# A helical minibinder against a Citrobacter rodentium prophage protein

The target is a prophage protein from Citrobacter rodentium, or possibly one domain of it.

Target sequence: MITPKEAEKRTREIVAEYISVCGCENPNHIRQVLIKLISMASHAIVATNGLDQAIYALHATSDHLRKLPPLYELEITEEGHVRIIGVSRH

Starting binder: SELVERVFERSASFLEGFSEVFRRAFRELAEEFFEENKGTDPEILIEILVSAVKAALEIAKAIILVSGKEMTVGELMRKLREIAERRLRRLQQ

The predicted pose of the binder on its target:
Amino acid sequence: MITPKEAEKRTREIVAEYISVCGCENPNHIRQVLIKLISMASHAIVATNGLDQAIYALHATSDHLRKLPPLYELEITEEGHVRIIGVSRH
Amino acid sequence: SELVERVFERSASFLEGFSEVFRRAFRELAEEFFEENKGTDPEILIEILVSAVKAALEIAKAIILVSGKEMTVGELMRKLREIAERRLRRLQQ
């Protein structure tokens, strides 16, 4: 059984690769392919742990999103690094 | 070139605050794109590049956030080129 930190690392790699191979060309494409991923992952929880556990997991995820920055912007440095920063919504 | 300058003018709001490294790379990409596609109406090519840079920046945000890793300007330019080329092919069908 892998650790939560190891699972997070693996998930980040898998989801980034999934986005990359889907040929997304705009934010709506990103939303569409990630909705499929959320749906399939949630269905797997239903199948293994029941509907109530899947719903609970989705609500817990939703509550966590409230703690994140409402907006992200890009920063591109003099060294050629492209990174994100969280910003407050106005 | 004048065409590249128009791309930058139309893209200014998306590019505000980005480094000269990015601007040089994007200028290079735009020059290549115009050179490779001389048979196409330059107004169409400008629109494609402006829309493609906006799209590439939004896609980059998603990939960087999810992966937890920075991207390089080179990787960003490859994504931008892919989007621009795909959009041009779609218009030519």

The 93-residue binder lays its third helix across target helices and strands, with Val66 against target Arg12, Val15 and Ala16. Binder Ser19, Met71 and Val73 form backbone hydrogen bonds with target Ile76, Val82 and Gly80, respectively. Three arginines in the binder's fourth helix pair with target Glu25.

All structures and binding outcomes here are computer predictions, not measurements. Each variant is compared with its parent, the best design so far.

## 1. V73A and R86E

Binder Val73 rests on target Gly80, and binder Arg86 forms a salt bridge with target Glu25. If tested, this variant should fall behind the parent. Ala73 keeps the backbone hydrogen bond but loses the packing, while Glu86 brings like charges together. Either replacement could be responsible.

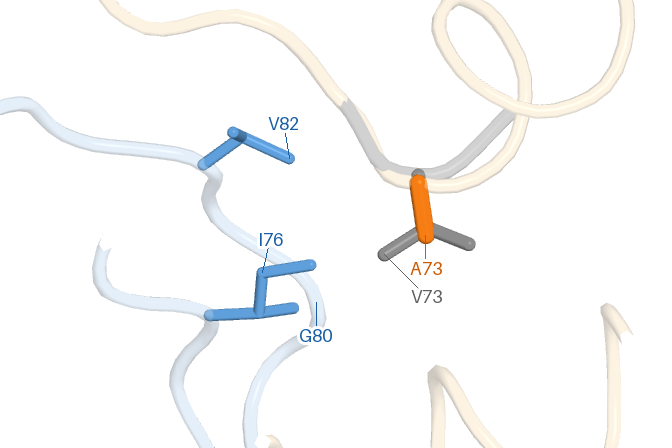
V73A near target Ile76, Gly80 and Val82, with the old side chain gray, the new one orange and target residues blue. Here and below, any dashes link polar atoms that lie close in one sampled model; some don't hold up in repeat predictions, and the text doesn't count them.

## 2. V66E

Binder Val66 packs against target Arg12, Val15 and Ala16. Predicted affinity is severely compromised by the replacement. No reliable bound arrangement emerges, probably because this largely nonpolar patch cannot accommodate a carboxylate, despite the nearby arginine.

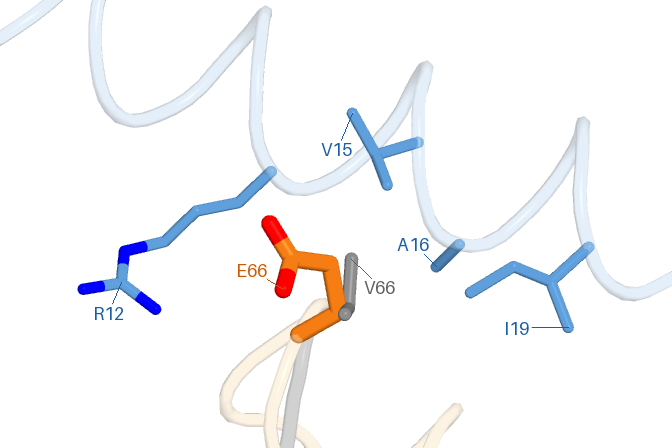
V66E near target Arg12, Val15, Ala16 and Ile19.

## 3. R86Q and R87E

Both binder arginines form salt bridges with target Glu25. Computationally, the variant binds comparably to the parent. Gln86 still lies against Glu25, Glu87 makes no lasting contact, and binder Lys79 gains a hydrogen bond to the target Cys24 backbone. The two bridges appear dispensable, perhaps because binder Arg90 supplies another.

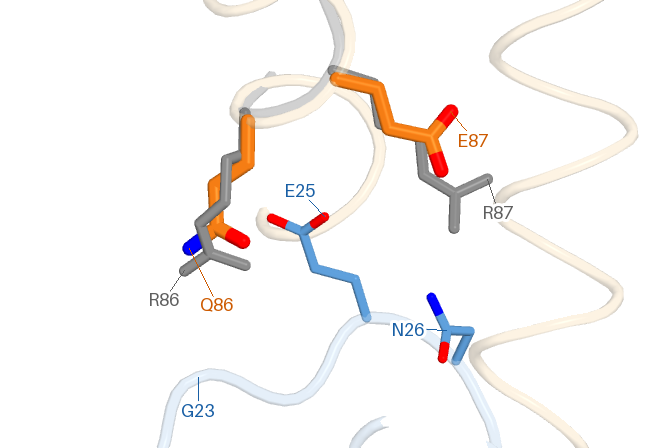
R86Q and R87E near target Gly23, Glu25 and Asn26.

## 4. R90H

Binder Arg90 makes the third salt bridge to target Glu25. The comparison predicts equivalent binding. His90 has no persistent partner, suggesting that this bridge adds little while the others remain.

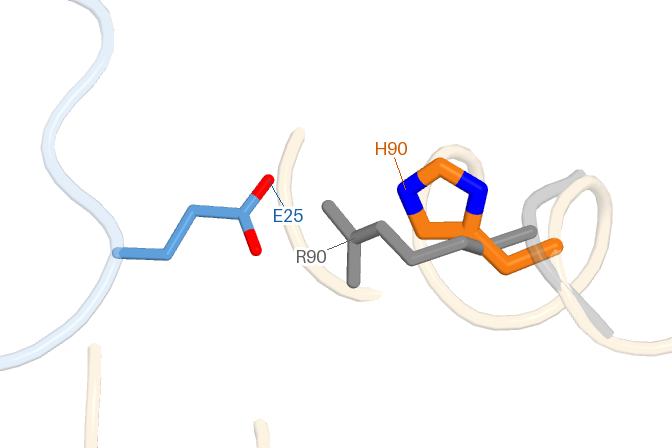
R90H near target Glu25.

## 5. I59H, I64N and L65F

Binder Ile59 touches target residues 24–26 and Ile30, binder Ile64 covers target residues 82–84, and binder Leu65 meets target Tyr72 and Ile84. The variant is expected to trail the parent. His59 only grazes the target, Asn64 trades some packing for a hydrogen bond to the Val82 backbone, and Phe65 loses Ile84. Reduced nonpolar contact is a plausible cause, though no single replacement can be blamed.

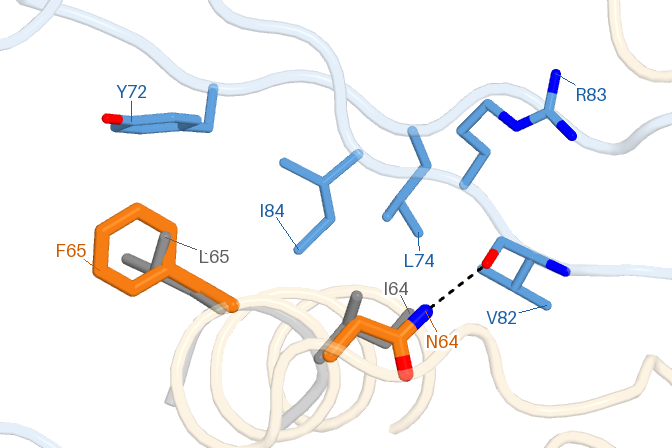
I64N and L65F near target Tyr72, Leu74, Val82 and Ile84.

## 6. V73Y and R87H

Binder Val73 sits on target Gly80, while binder Arg87 pairs with target Glu25. Modelled affinity declines. Tyr73 preserves the Gly80 contacts, and His87 hydrogen-bonds to Glu25 without a salt bridge. Since variant 3 tolerates losing that bridge, the bulky tyrosine is the likelier, though unproven, cause.

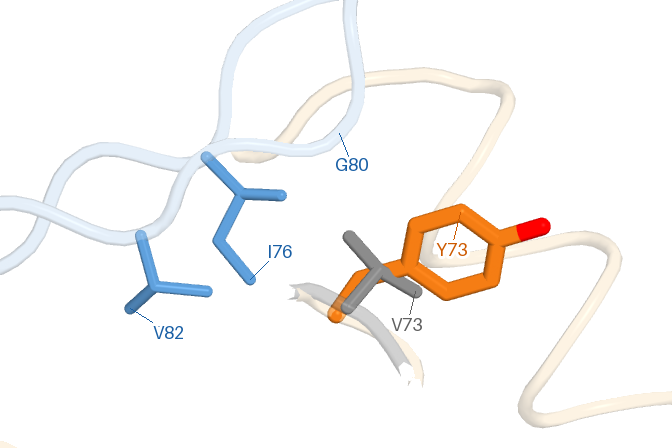
V73Y near target Ile76, Gly80 and Val82.

## 7. F18L and V66I

Binder Phe18 packs against target Leu74 and Ile76, and binder Val66 against target Arg12, Val15 and Ala16. In the calculation, the variant binds less favorably than the parent. Leu18 reaches only Ile76. Ile66 retains valine's partners, but binder Ala62 loses target Ile30. The smaller leucine may cover too little, or the larger isoleucine may shift the helix.

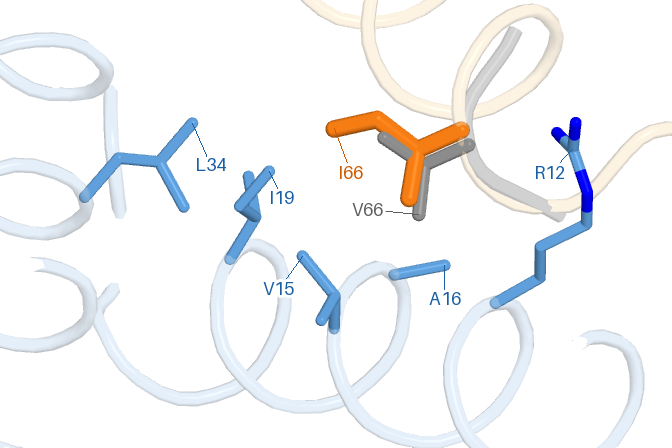
V66I near target Arg12, Val15, Ala16 and Ile19.

## 8. S19P

Binder Ser19, in a loop, hydrogen-bonds to the backbone of target Ile76 and Thr77. The predicted result is better binding, and this variant becomes the parent. Pro19 gives up both bonds and packs against Ile76, Thr77 and Glu78, while binder Val21 gains target Gly80. The ring probably stiffens the loop in a shape that fits this surface.

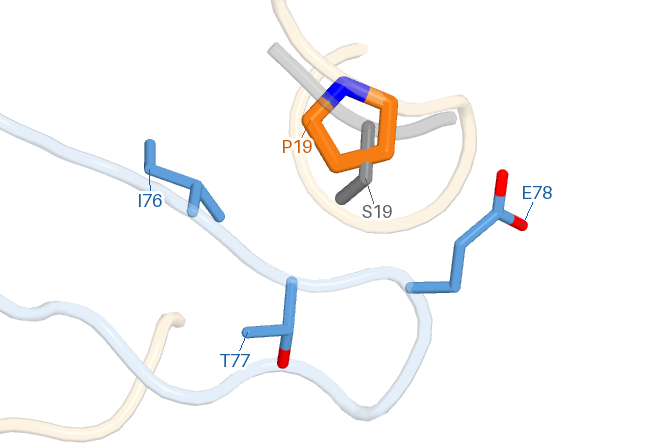
S19P near target Ile76, Thr77 and Glu78.

## 9. I63E and L65R

Binder Ile63 contacts target Ile19, and binder Leu65 lies against target Tyr72 and Ile84. In a test, the variant should finish level with the parent. Glu63 makes only marginal contact. Arg65 keeps leucine's packing, presumably through its aliphatic stem, and adds a hydrogen bond to Tyr72 that may offset repulsion from target Arg12.

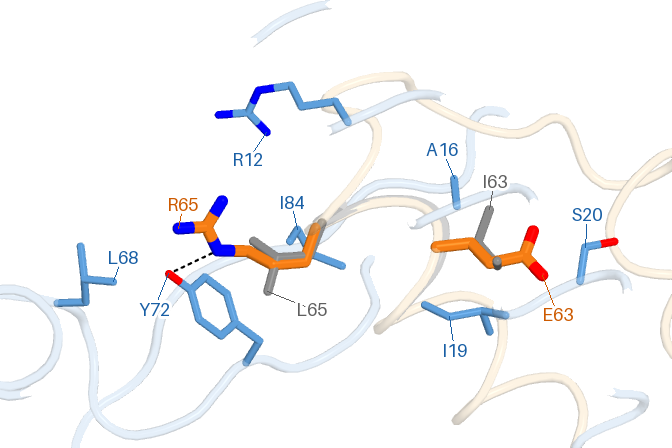
I63E and L65R near target Arg12, Ile19, Tyr72 and Ile84.

## 10. I83V and R87Q

Binder Ile83 skims target Glu25, with which binder Arg87 forms a salt bridge. Predicted affinity improves, and both replacements are carried forward. Gln87 lies against Glu25 and Val83 makes light contact, while binder Ala55 and Arg86 gain packing on target Glu25 and Gly23, respectively. Shorter side chains may let this target loop settle closer, but their separate effects are unknown.

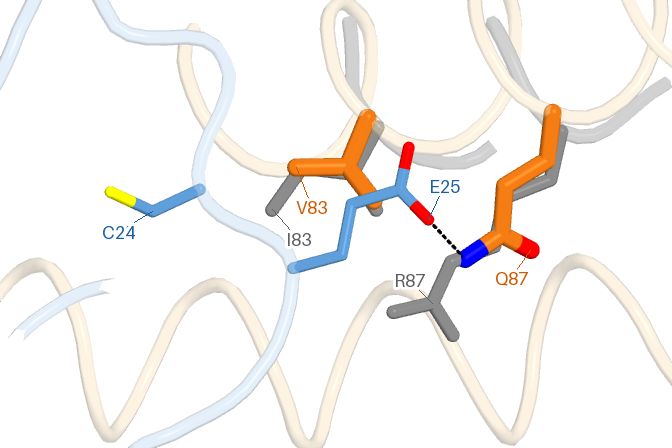
I83V and R87Q near target Cys24 and Glu25.

## 11. S67T

Binder Ser67 brushes target Arg12 and Ala16. Computationally, the variant binds much like the parent. Thr67 is equally peripheral, so its extra methyl group seems to find little to grip.

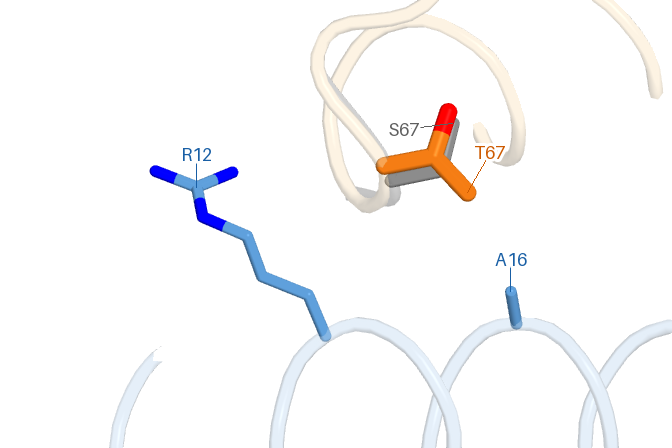
S67T near target Arg12 and Ala16.

## 12. E16K, V21N and E58A

Binder Glu16 has no regular partner, binder Val21 touches target Glu78 and Gly80, and binder Glu58 meets target Pro27. The prediction is a tie with the parent. Lys16 stays unengaged and Ala58 keeps Pro27. Asn21 hydrogen-bonds to the backbone of target Thr77 and Glu78, perhaps compensating for lost packing.

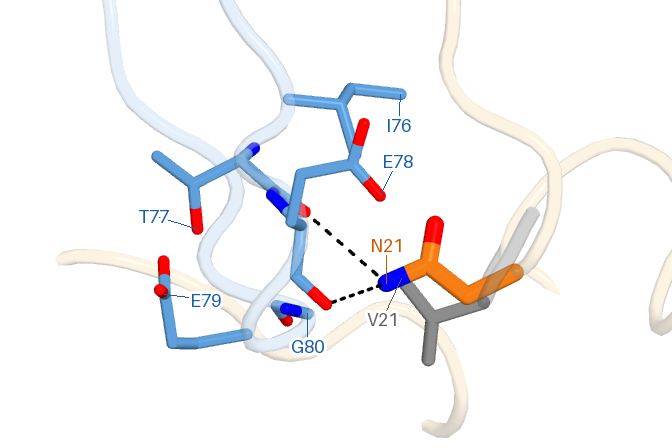
V21N near target Thr77, Glu78 and Gly80.

## 13. F34L, A55G and E58A

Binder Phe34 makes no sustained target contact, while binder Ala55 and Glu58 touch target Glu25 and Pro27, respectively. This variant is expected to outperform the parent, and it takes over that role. Leu34 remains off the interface, Gly55 grazes target Glu25 and Asn26, and Ala58 retains Pro27. These contacts do not explain the gain, and E58A brings none alongside the other replacements of variant 12.

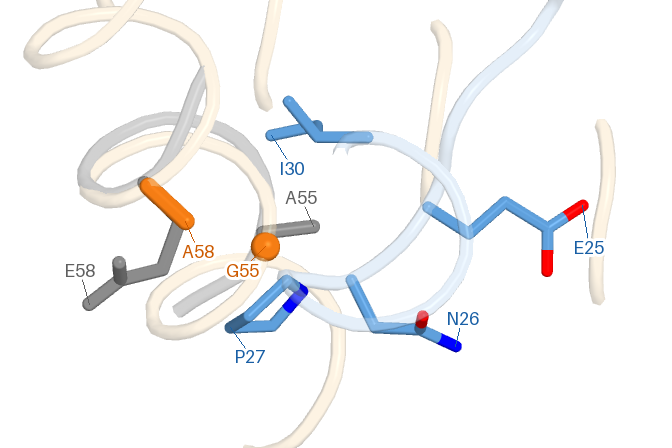
A55G and E58A near target Glu25, Asn26 and Pro27.

## 14. P19D

Binder Pro19 packs along target Ile76, Thr77 and Glu78. Computed affinity drops with the replacement. Asp19 hydrogen-bonds to the Glu78 backbone but loses that packing, and binder Val21 leaves target Gly80. A looser loop and a negative charge beside Glu78 may both contribute.

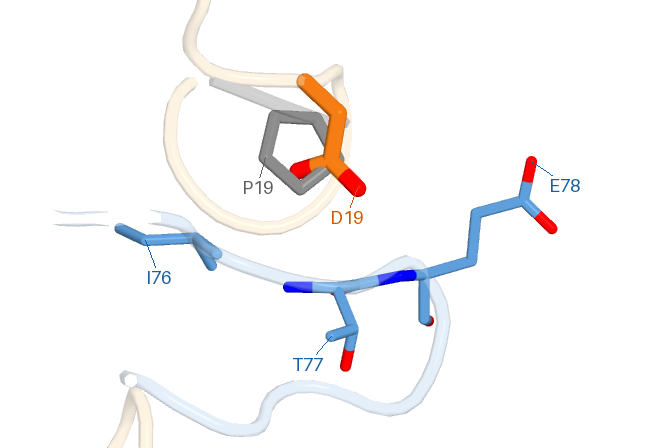
P19D near target Ile76, Thr77 and Glu78.

## 15. V21L

Binder Val21 rests on target Glu78 and Gly80. As modelled, the variant binds about as well as the parent. Leu21 touches target residues 78–80 only lightly, suggesting that close packing here is optional.

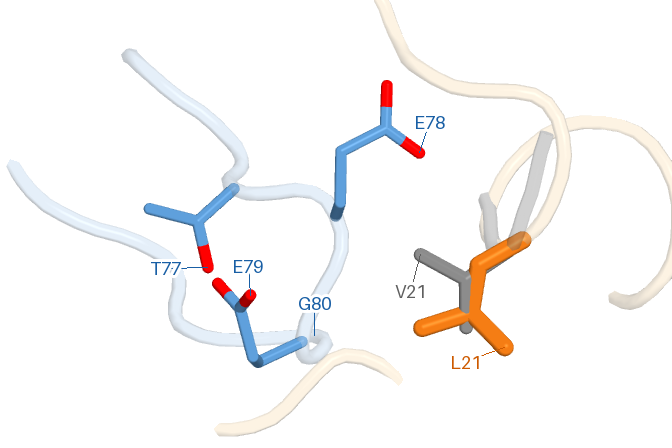
V21L near target Glu78, Glu79 and Gly80.

## 16. P19F and R86Q

Binder Pro19 covers target residues 76–78, and binder Arg86 packs against target Gly23 and Glu25. The comparison predicts weaker binding. Phe19 loses target Ile76, while Gln86 hydrogen-bonds to Glu25 and the Gly23 backbone. Given variants 3 and 14, removing proline is the more probable cause, although it is not isolated here.

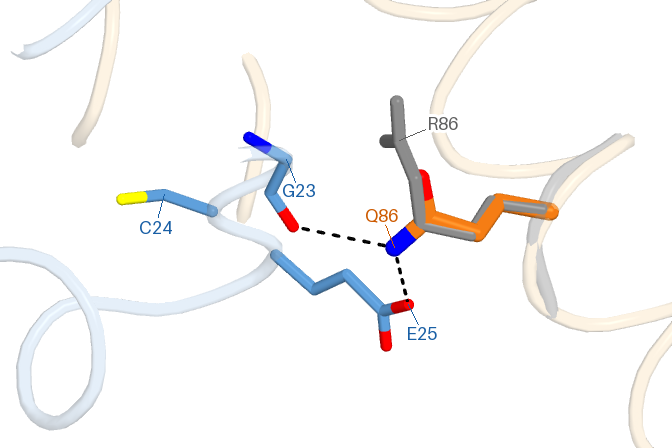
R86Q near target Gly23, Cys24 and Glu25.

## 17. V73F

Binder Val73 packs on target Gly80 and shares a backbone hydrogen bond with it. If tested, the variant should rank below the parent. Phe73 keeps both interactions, but binder Val21 and Met71 lose their packing on target Gly80 and Val82, respectively. The ring may crowd its neighbors, consistent with the tyrosine in variant 6.

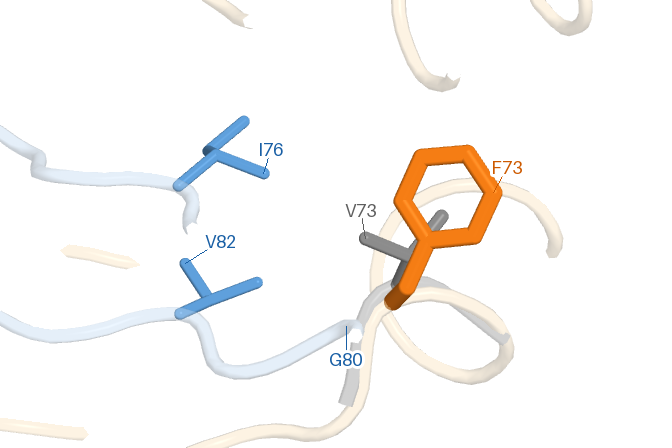
V73F near target Ile76, Gly80 and Val82.

## The final design and what the target favors

Variant 13 is the best design overall, carrying S19P, F34L, A55G, E58A, I83V and R87Q. Its interface is modelled with confidence, and its predicted binding is far better than that of the starting design.

Final binder: SELVERVFERSASFLEGFPEVFRRAFRELAEEFLEENKGTDPEILIEILVSAVKGALAIAKAIILVSGKEMTVGELMRKLREVAERQLRRLQQ

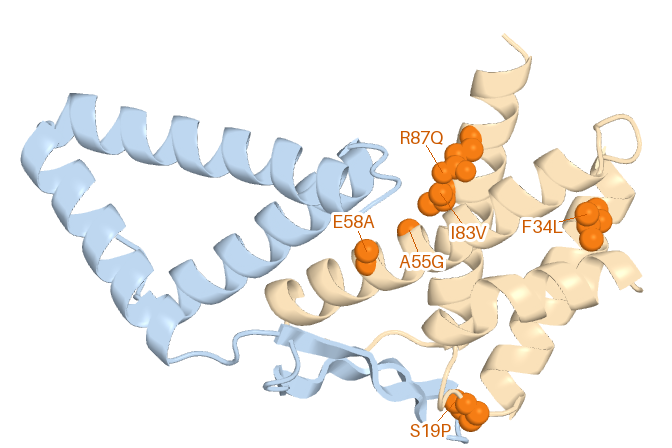
The final complex, with the target pale blue, the binder pale orange and side chains that differ from the start as orange spheres.

The predictions favor a largely nonpolar third helix in the binder, with valine at 66 against target Arg12, Val15 and Ala16, and aliphatic packing from 64 and 65 on target Tyr72, Val82 and Ile84. Arginine can also supply that packing at 65. Along the target's strands, they favor binder Pro19 and Phe18 against Ile76, and a compact valine at 73. Binder positions 71 and 73 provide backbone hydrogen bonds to target Val82 and Gly80.

Around target Glu25, fit appears to matter more than additional salt bridges, and the favored design has valine at binder position 83 and glutamine at 87. Binder positions 21, 67 and 90 tolerate the replacements tried.

The clearest thing to avoid is glutamate at binder position 66. The predictions also disfavor giving up Pro19 or placing an aromatic ring at 73, and, less certainly, putting an acid at 86 beside target Glu25.